# Minibinder variants against Brassica napus germin-like protein 1

Target, germin-like protein 1: SVQDFCVANLKRAETPAGYPCIRPIHVKASDFVFSLGTPGNTTNIISAAVTPGFVAQFPALNGLGISTARLDLAPKGVIPMHTHPGASEVLFVLDGSITAGFISSANSVYVQTLKPGQVMVFPQGLLHFQINAGKTPAAALVTFSSASPGLQILDFALFANTLSTELVSATTFLPPATVKTLKGVLGGTG

Starting binder: SKFNMDEAFQITFLLAYALAYAPEDISNEDFEKKFQELKKILEEKGGLITREEFKKLVKKIFDQ

Computed backbone of the complex, before any changes:
């Protein structure tokens, strides 16, 4: 077996150790190249796009403990507050101006407006966001300390699942009627 | 995978806009109905609607 890499065989089931490898004889240098030069389509309500380069799009990342994505933010573009449970994230501004920040486990706020060439780190699992701070399109490369960083968005995690209205209400102090309405809106049950 | 990041982020923004423009005294049933109407329109457009166009749509739906 190859110890330096395991290019994912995406036709096989993923395990806790990742995907099975394709045979090394079929691996080429081009398998280790992924293109993120094409801007995502920001004509949408968040005026932003995330182009993923996770193991599903970039099979050579399998088992390497890293992944990547491209962020494109039109003016007023927003990547809403979210977490990556499985990874820390590094953001490198390619173009434009981006305000980004995170909330620590001590509930402290860390926000910075970044220019091209600047780098910001978002520690694993913390709530964070990115917003276009300027009047021109902004772009960034992001990298992750996992091939599959995961994603949690607050309103989805609270309301868009089967956790009962009673338990959500008890653990958030929101009125049960409010919880039931938000679950209905976001497609949750319980 | 079955979870689209851009789509999930857009749904979060949709909720924020609906809450911002809904009347304070709207019933939960009416809010949910109007929100589902907005979500359906967004889905029919494949998420391809500008923020400005969507804000006008949200205001129109909730002014009723």
């Amino acid at each position: 077996s190859v110890q330096d890499f395991c290019v994912a065989n995406l036709k096989r089931a993923e395990t806790p150790a990742g995907y099975p490898c394709i045979r090394p004889i079929h691996v080429k240098a081009s398998d280790f190249v992924f293109s993120l030069g094409t801007p995502g389509n920001t004509t949408n309500i968040i005026s932003a796009a995330v182009t993923p380069g996770f193991v599903a799009q970039f099979p050579a990342l399998n088992g390497l403990g890293i992944s990547t994505a491209r962020l494109d933010l039109a003016p007023k573009g927003v990547i809403p507050m979210h977490t990556h449970p499985g990874a820390s994230e590094v953001l490198f501004v390619l173009d434009g101006s981006i305000t980004a920040g995170f909330i620590s486990s001590a509930n402290s706020v860390y926000v910075q407006t970044l220019k091209p060439g600047q780098v910001m780190v978002f520690p694993q699992g913390l709530l964070h966001f990115q917003i276009n701070a300027g009047k021109t399109p902004a772009a960034a490369l992001v990298t992750f300390s996992s091939a599959s960083p995961g994603l949690q968005i607050l309103d989805f995690a609270l309301f868009a699942n089967t956790l009962s209205t009673e338990l959500v209400s008890a653990t958030t102090f929101l009125p049960p009627a409010t919880v039931k309405t938000l679950k209905g809106v976001l497609g949750g049950t319980g | 995978s079955k979870f689209n990041m851009d789509e999930a982020f857009q749904i979060t923004f949709l909720l924020a806009y609906a809450l911002a423009y809904a009347p304070e005294d709207i019933s939960n049933e009416d809010f949910e109905k109007k929100f589902q109407e907005l979500k359906k329109i967004l889905e029919e457009k494949g998420g391809l609607i500008t923020r400005e166009e969507f804000k006008k749509l949200v205001k129109k739906i909730f002014d009723q």

All structures and binding changes described here are computed predictions, not measurements.

1. Q: What is the net effect on predicted binding when the starting binder, the first baseline, receives T12→S + N28→P? A: A net loss. The edits remove a methyl group in helix 1 and put proline, which lacks a backbone hydrogen-bond donor, in helix 2. Either could alter its helix, but neither design can be placed reliably on the target, so the cause stays open. The baseline is unchanged.

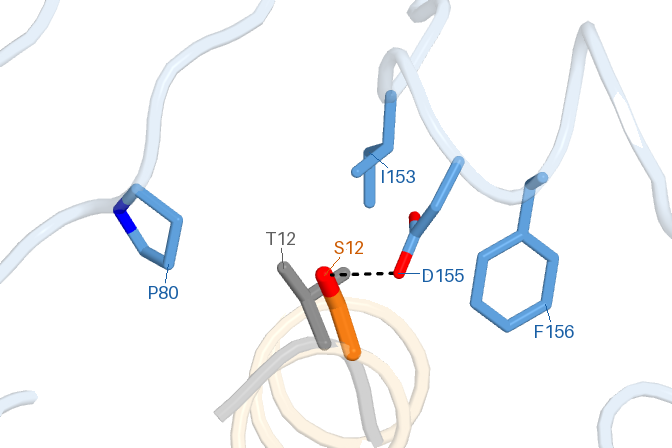
Binder edit T12→S, with the old side chain in gray, the new one in orange, and target P80, I153, D155 and F156 in blue. Each close-up shows one of several predicted models, with close polar atoms joined by dashes; only those that persist from model to model count as bonds in the text.

2. Q: Is F3→I + Q10→T something I'd regret ordering, binding-wise? A: Probably; predicted binding gets worse. The binder loses an aromatic ring in its opening loop and trades a long amide in helix 1 for threonine, whose branching near the backbone generally suits helices less well. With no dependable model of either complex, neither edit can be singled out. Both are dropped.

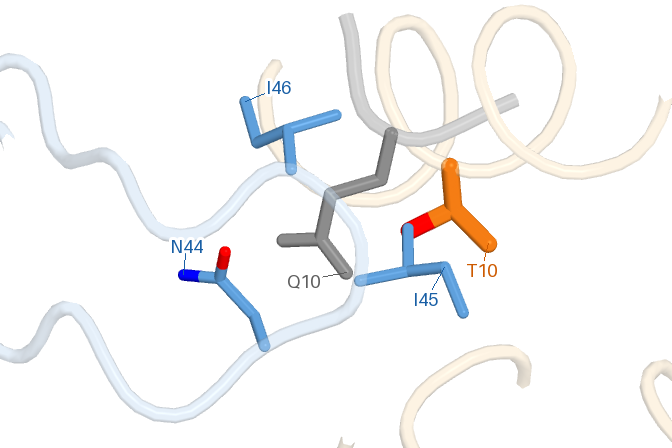
Binder edit Q10→T, shown with target N44, I45 and I46.

3. Q: Does F9→A make the binder–target association less stable? A: Probably so, though the prediction leaves some doubt. Alanine strips a large hydrophobic ring from helix 1, perhaps removing surface that could be buried against the target. How either design sits on the target is uncertain, so contacts cannot confirm this. The baseline keeps F9.

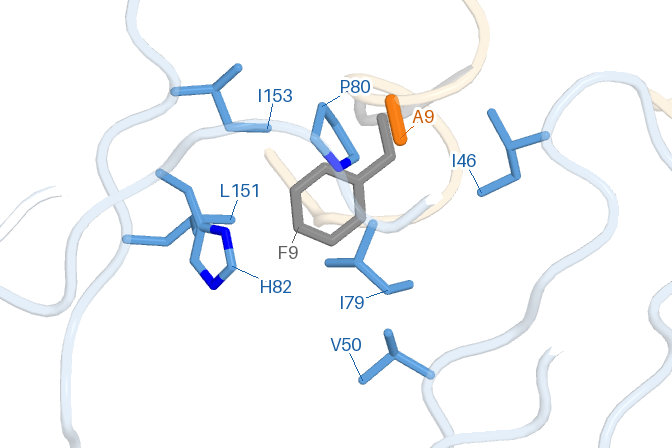
Binder edit F9→A, shown with target I46, V50, I79, P80, H82, L151 and I153.

4. Q: What is the net effect on binding of M5→E + Q10→M? A: Probably a net loss, by the prediction. In helix 1, one hydrophobic side chain becomes charged while a polar one becomes hydrophobic. Again neither complex is modelled well enough to show which change matters, and the starting binder remains the baseline.

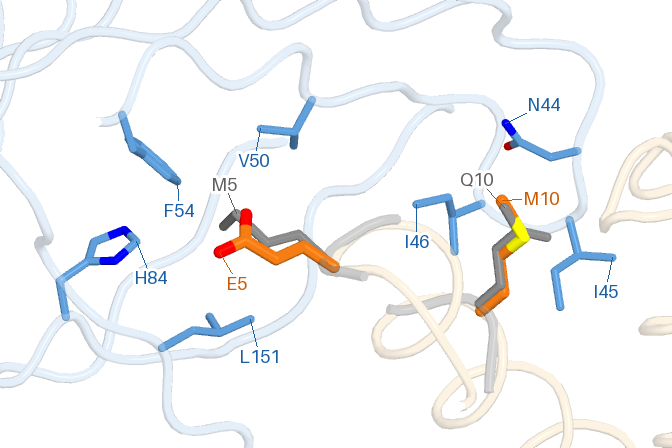
Binder edits M5→E + Q10→M, shown with target N44, I45, I46, V50, F54, H84 and L151.

5. Q: Would I regret ordering D6→N + A8→E? A: No, predicted binding improves greatly. The binder now takes a well-defined position, with both edited helix 1 residues at the interface. Binder N6 hydrogen-bonds to the backbone of target V50 and rests against that residue, while binder E8 lies against target F156. Asparagine can donate a hydrogen bond where a charged aspartate cannot, and it is easier to bury beside a valine. Glutamate reaches farther than alanine and offers methylene groups to an aromatic ring. Either or both could explain the gain, and the two are carried forward as the new baseline.

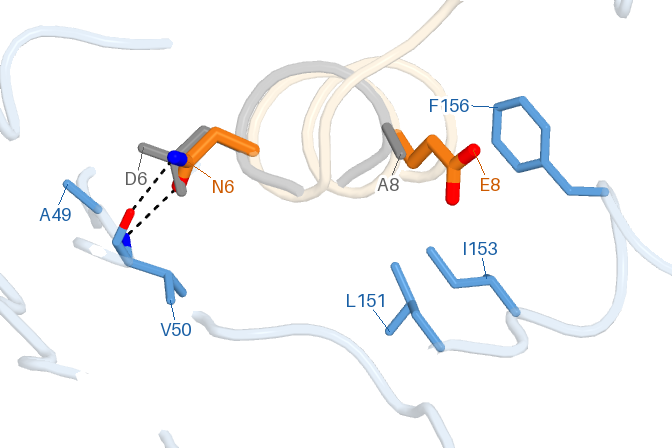
Binder edits D6→N + A8→E, shown with target A49, V50, L151, I153 and F156.

6. Q: Does R51→H make the association less stable? A: Yes, the modelled association weakens. From helix 3, binder R51 hydrogen-bonds to the backbone of target I45, I46 and K76 and leans on I45. Histidine only grazes target I45 and S47, probably because it lacks arginine's reach and spread of hydrogen-bond donors. Binder L42 and I49 also lose their hold on target I45. New contacts elsewhere, with target L151, A177 and T181, apparently do not compensate. R51 stays.

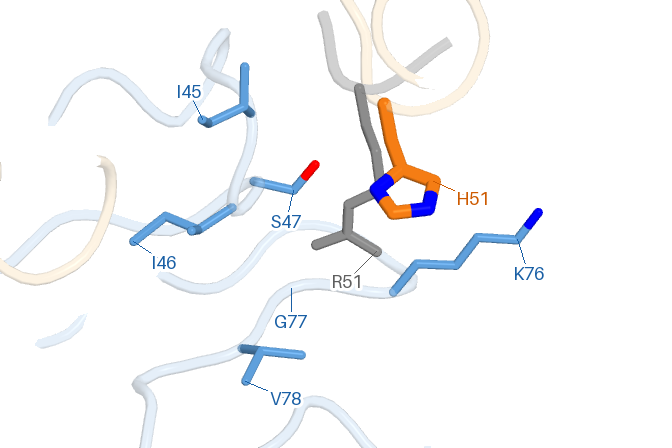
Binder edit R51→H, shown with target I45, I46, S47, K76, G77 and V78.

7. Q: What is the net effect when the baseline is altered to give the Q10→I + I49→M variant? A: A net loss in predicted binding. Binder I10 meets target N44, I45 and I46 just as Q10 does, and binder loop position 49 keeps its backbone-to-backbone hydrogen bond with target I45. Elsewhere, binder M5 parts from target F54, while binder F3 and R51 gain packing against target L151 and K76, respectively. These shifts do not clearly explain the loss. The pair is not kept.

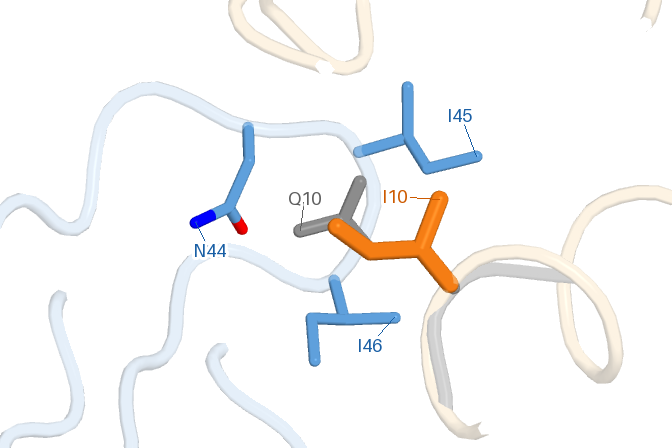
Binder edit Q10→I, shown with target N44, I45 and I46.

8. Q: Is L14→Y something I'd regret ordering? A: Probably; predicted binding gets much worse. Binder L14, in helix 1, only brushes target I45, whereas tyrosine presses against it. Its neighbours shift too: binder F13 picks up target V78 and P80, binder L15 exchanges target L186 for D155, and binder T12 loses its hydrogen bond and packing with target D155. The bulky ring may push helix 1 out of a better position, so added local contact can come at a cost to the whole interface. The edit is dropped.

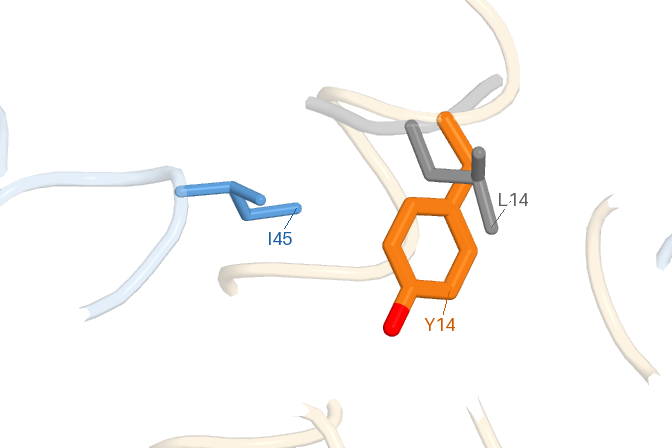
Binder edit L14→Y, shown with target I45.

9. Q: Does I11→V + E32→Q make the association less stable? A: Yes, it is predicted to become far less stable. Binder position 11 still touches target F156, though with a smaller side chain, and binder position 32 in helix 2 still lies against target G184 and V185, though without its charge. Binder R51 shifts its packing from target I45 to K76, and binder L15 and F31 reach target D155 and T181, respectively. The contacts do not account for so large a loss, and the edits cannot be judged separately. The baseline keeps I11 and E32.

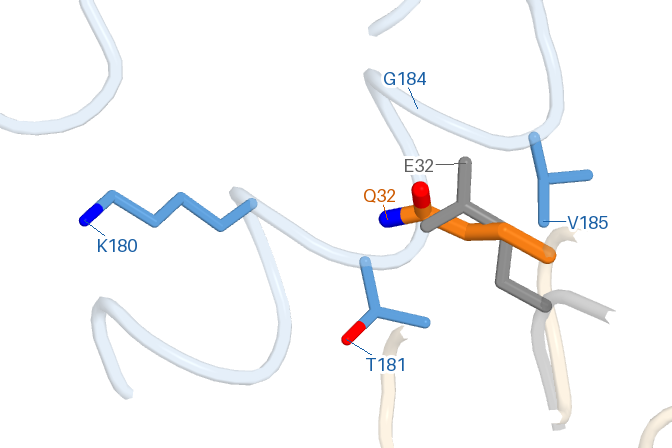
Binder edit E32→Q, shown with target K180, T181, G184 and V185.

10. Q: What is the net effect on binding of L14→A? A: A predicted net gain. Like leucine, alanine makes only glancing contact with target I45, and the differences appear elsewhere. Binder L15 now meets target V185 and binder K39 hydrogen-bonds to that residue's backbone, while binder N28 gives up a hydrogen bond to target T181. Taken with the tyrosine result, this suggests that a small side chain at position 14 lets the helices settle better against the target. A14 joins the baseline.

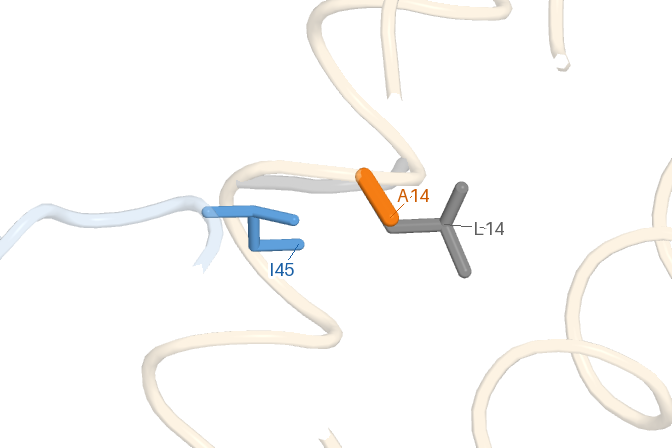
Binder edit L14→A, shown with target I45.

11. Q: Would I regret ordering I49→M by itself? A: Not really; predicted binding is about unchanged. Methionine retains the backbone hydrogen bond to target I45 and adds packing against it. Binder S1 and K2 also gain contacts around target P52, F54 and Q57, but binder M5, F9 and F31 lose touch with target F54, V50 and V185, respectively. These changes may cancel out. The result hints that Q10→I is the costly edit in trial 7, although the baseline there differs. The baseline stays as it is.

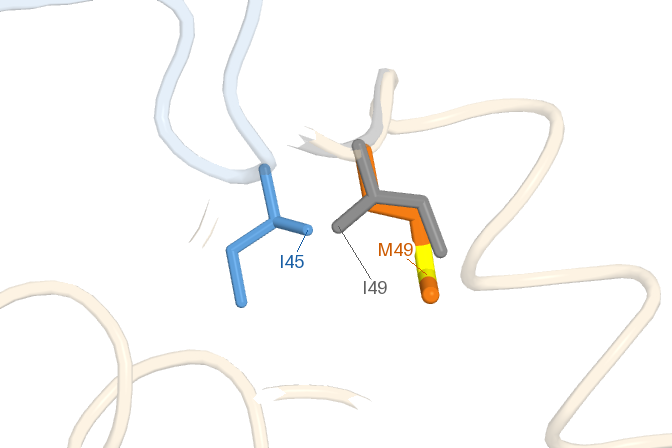
Binder edit I49→M, shown with target I45.

12. Q: Does A16→R + I49→M make the association less stable? A: No, computed stability is about the same. Binder A16 in helix 1 has no lasting contact with the target, whereas R16 forms a salt bridge with target D155. Binder M49 again adds packing against target I45. However, binder T12 loses its hydrogen bond to target D155 and its packing with I153 and D155. The salt bridge seems to replace an existing interaction without improving on it. The pair is not carried forward.

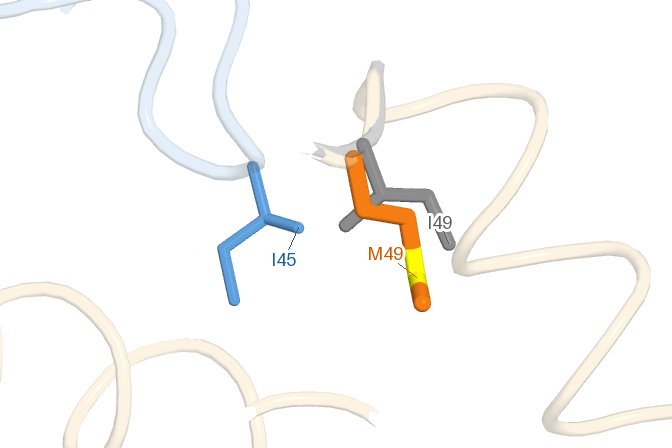
The I49→M edit of the binder pair A16→R + I49→M, shown with target I45.

13. Q: What is the net effect on binding of F3→Y + I49→M? A: A net gain is predicted. Binder Y3 rests on target F156 as F3 does, and binder M49 adds packing to its backbone hydrogen bond with target I45. Since I49→M alone is neutral on this same baseline, the gain points to tyrosine, by itself or together with methionine. Its hydroxyl may suit a partly exposed loop position, but the contacts show no new interaction for it. Both edits enter the baseline.

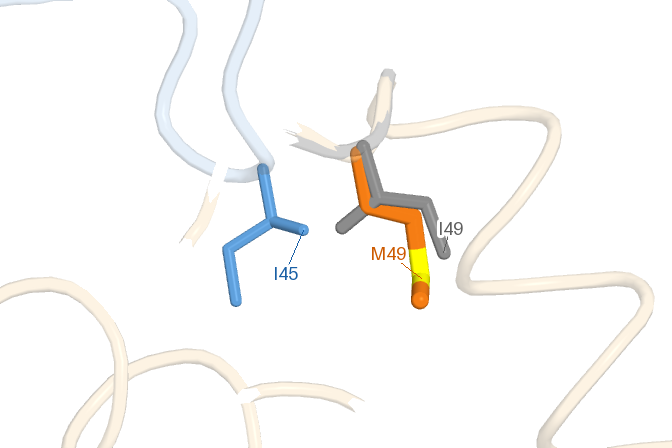
The I49→M edit of the binder pair F3→Y + I49→M, shown with target I45.

14. Q: Is N6→Y + T12→N something I'd regret ordering? A: Probably; predicted binding gets far worse. In the baseline, binder N6 hydrogen-bonds to the backbone of target V50, and binder T12 hydrogen-bonds to target D155 while touching I153. After the edits, the binder can no longer be placed reliably. Tyrosine may be too large to stand in for the amide, and asparagine lacks threonine's compact pairing of hydroxyl and methyl groups, but either edit could be responsible. Neither is kept.

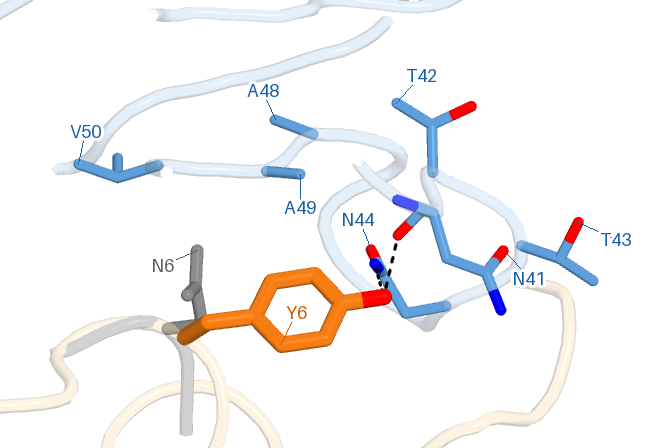
Binder edit N6→Y, shown with target N41, T42, T43, N44, A48, A49 and V50.

The best design overall comes from trial 13. It carries F3→Y + D6→N + A8→E + L14→A + I49→M and is predicted to bind far better than the starting binder.

Final binder: SKYNMNEEFQITFALAYALAYAPEDISNEDFEKKFQELKKILEEKGGLMTREEFKKLVKKIFDQ

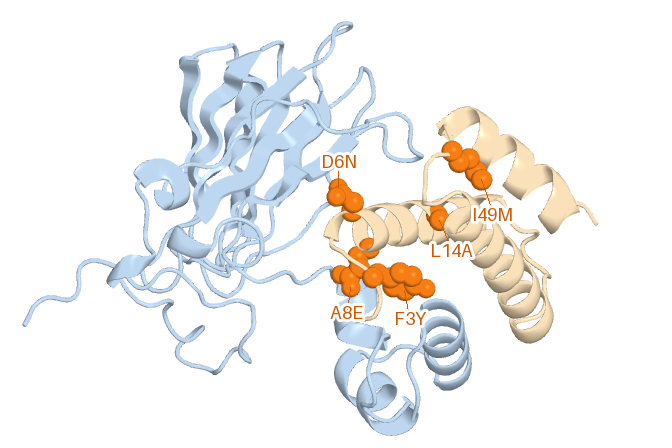
The whole final complex, with the target in pale blue, the binder in pale orange and the side chains that differ from the start as orange spheres.

Against this target, the predictions favor hydrophobic packing combined with hydrogen bonds to exposed backbone. Binder helix 1 carries much of the interface, with a neutral amide, N6, at the backbone of target V50 and a small hydroxyl side chain, T12, at target D155. Binder Y3, E8 and I11 offer aromatic or aliphatic surface to target F156. Hydrophobic binder M5 and F9 cover the patch around target F54, I79, P80 and L151.

At the target's I45–I46 loop, the predictions favor a long hydrogen-bond donor, binder R51, supported by binder Q10, F13, L42, F54 and the backbone of M49. At the target helix around V185, binder L15, F31 and F35 supply hydrophobic packing, E32 lies alongside, and polar Q36 and K39 reach the target backbone. Several of these roles rest on the modelled structure alone.

The predictions also favor keeping binder position 14 small. They argue against a bulky ring there, histidine at 51 and, less certainly, removing the ring at 9. The pairs I11→V + E32→Q and N6→Y + T12→N are strongly disfavored, and new contacts that come at the expense of binder T12's hold on target D155 bring no predicted gain.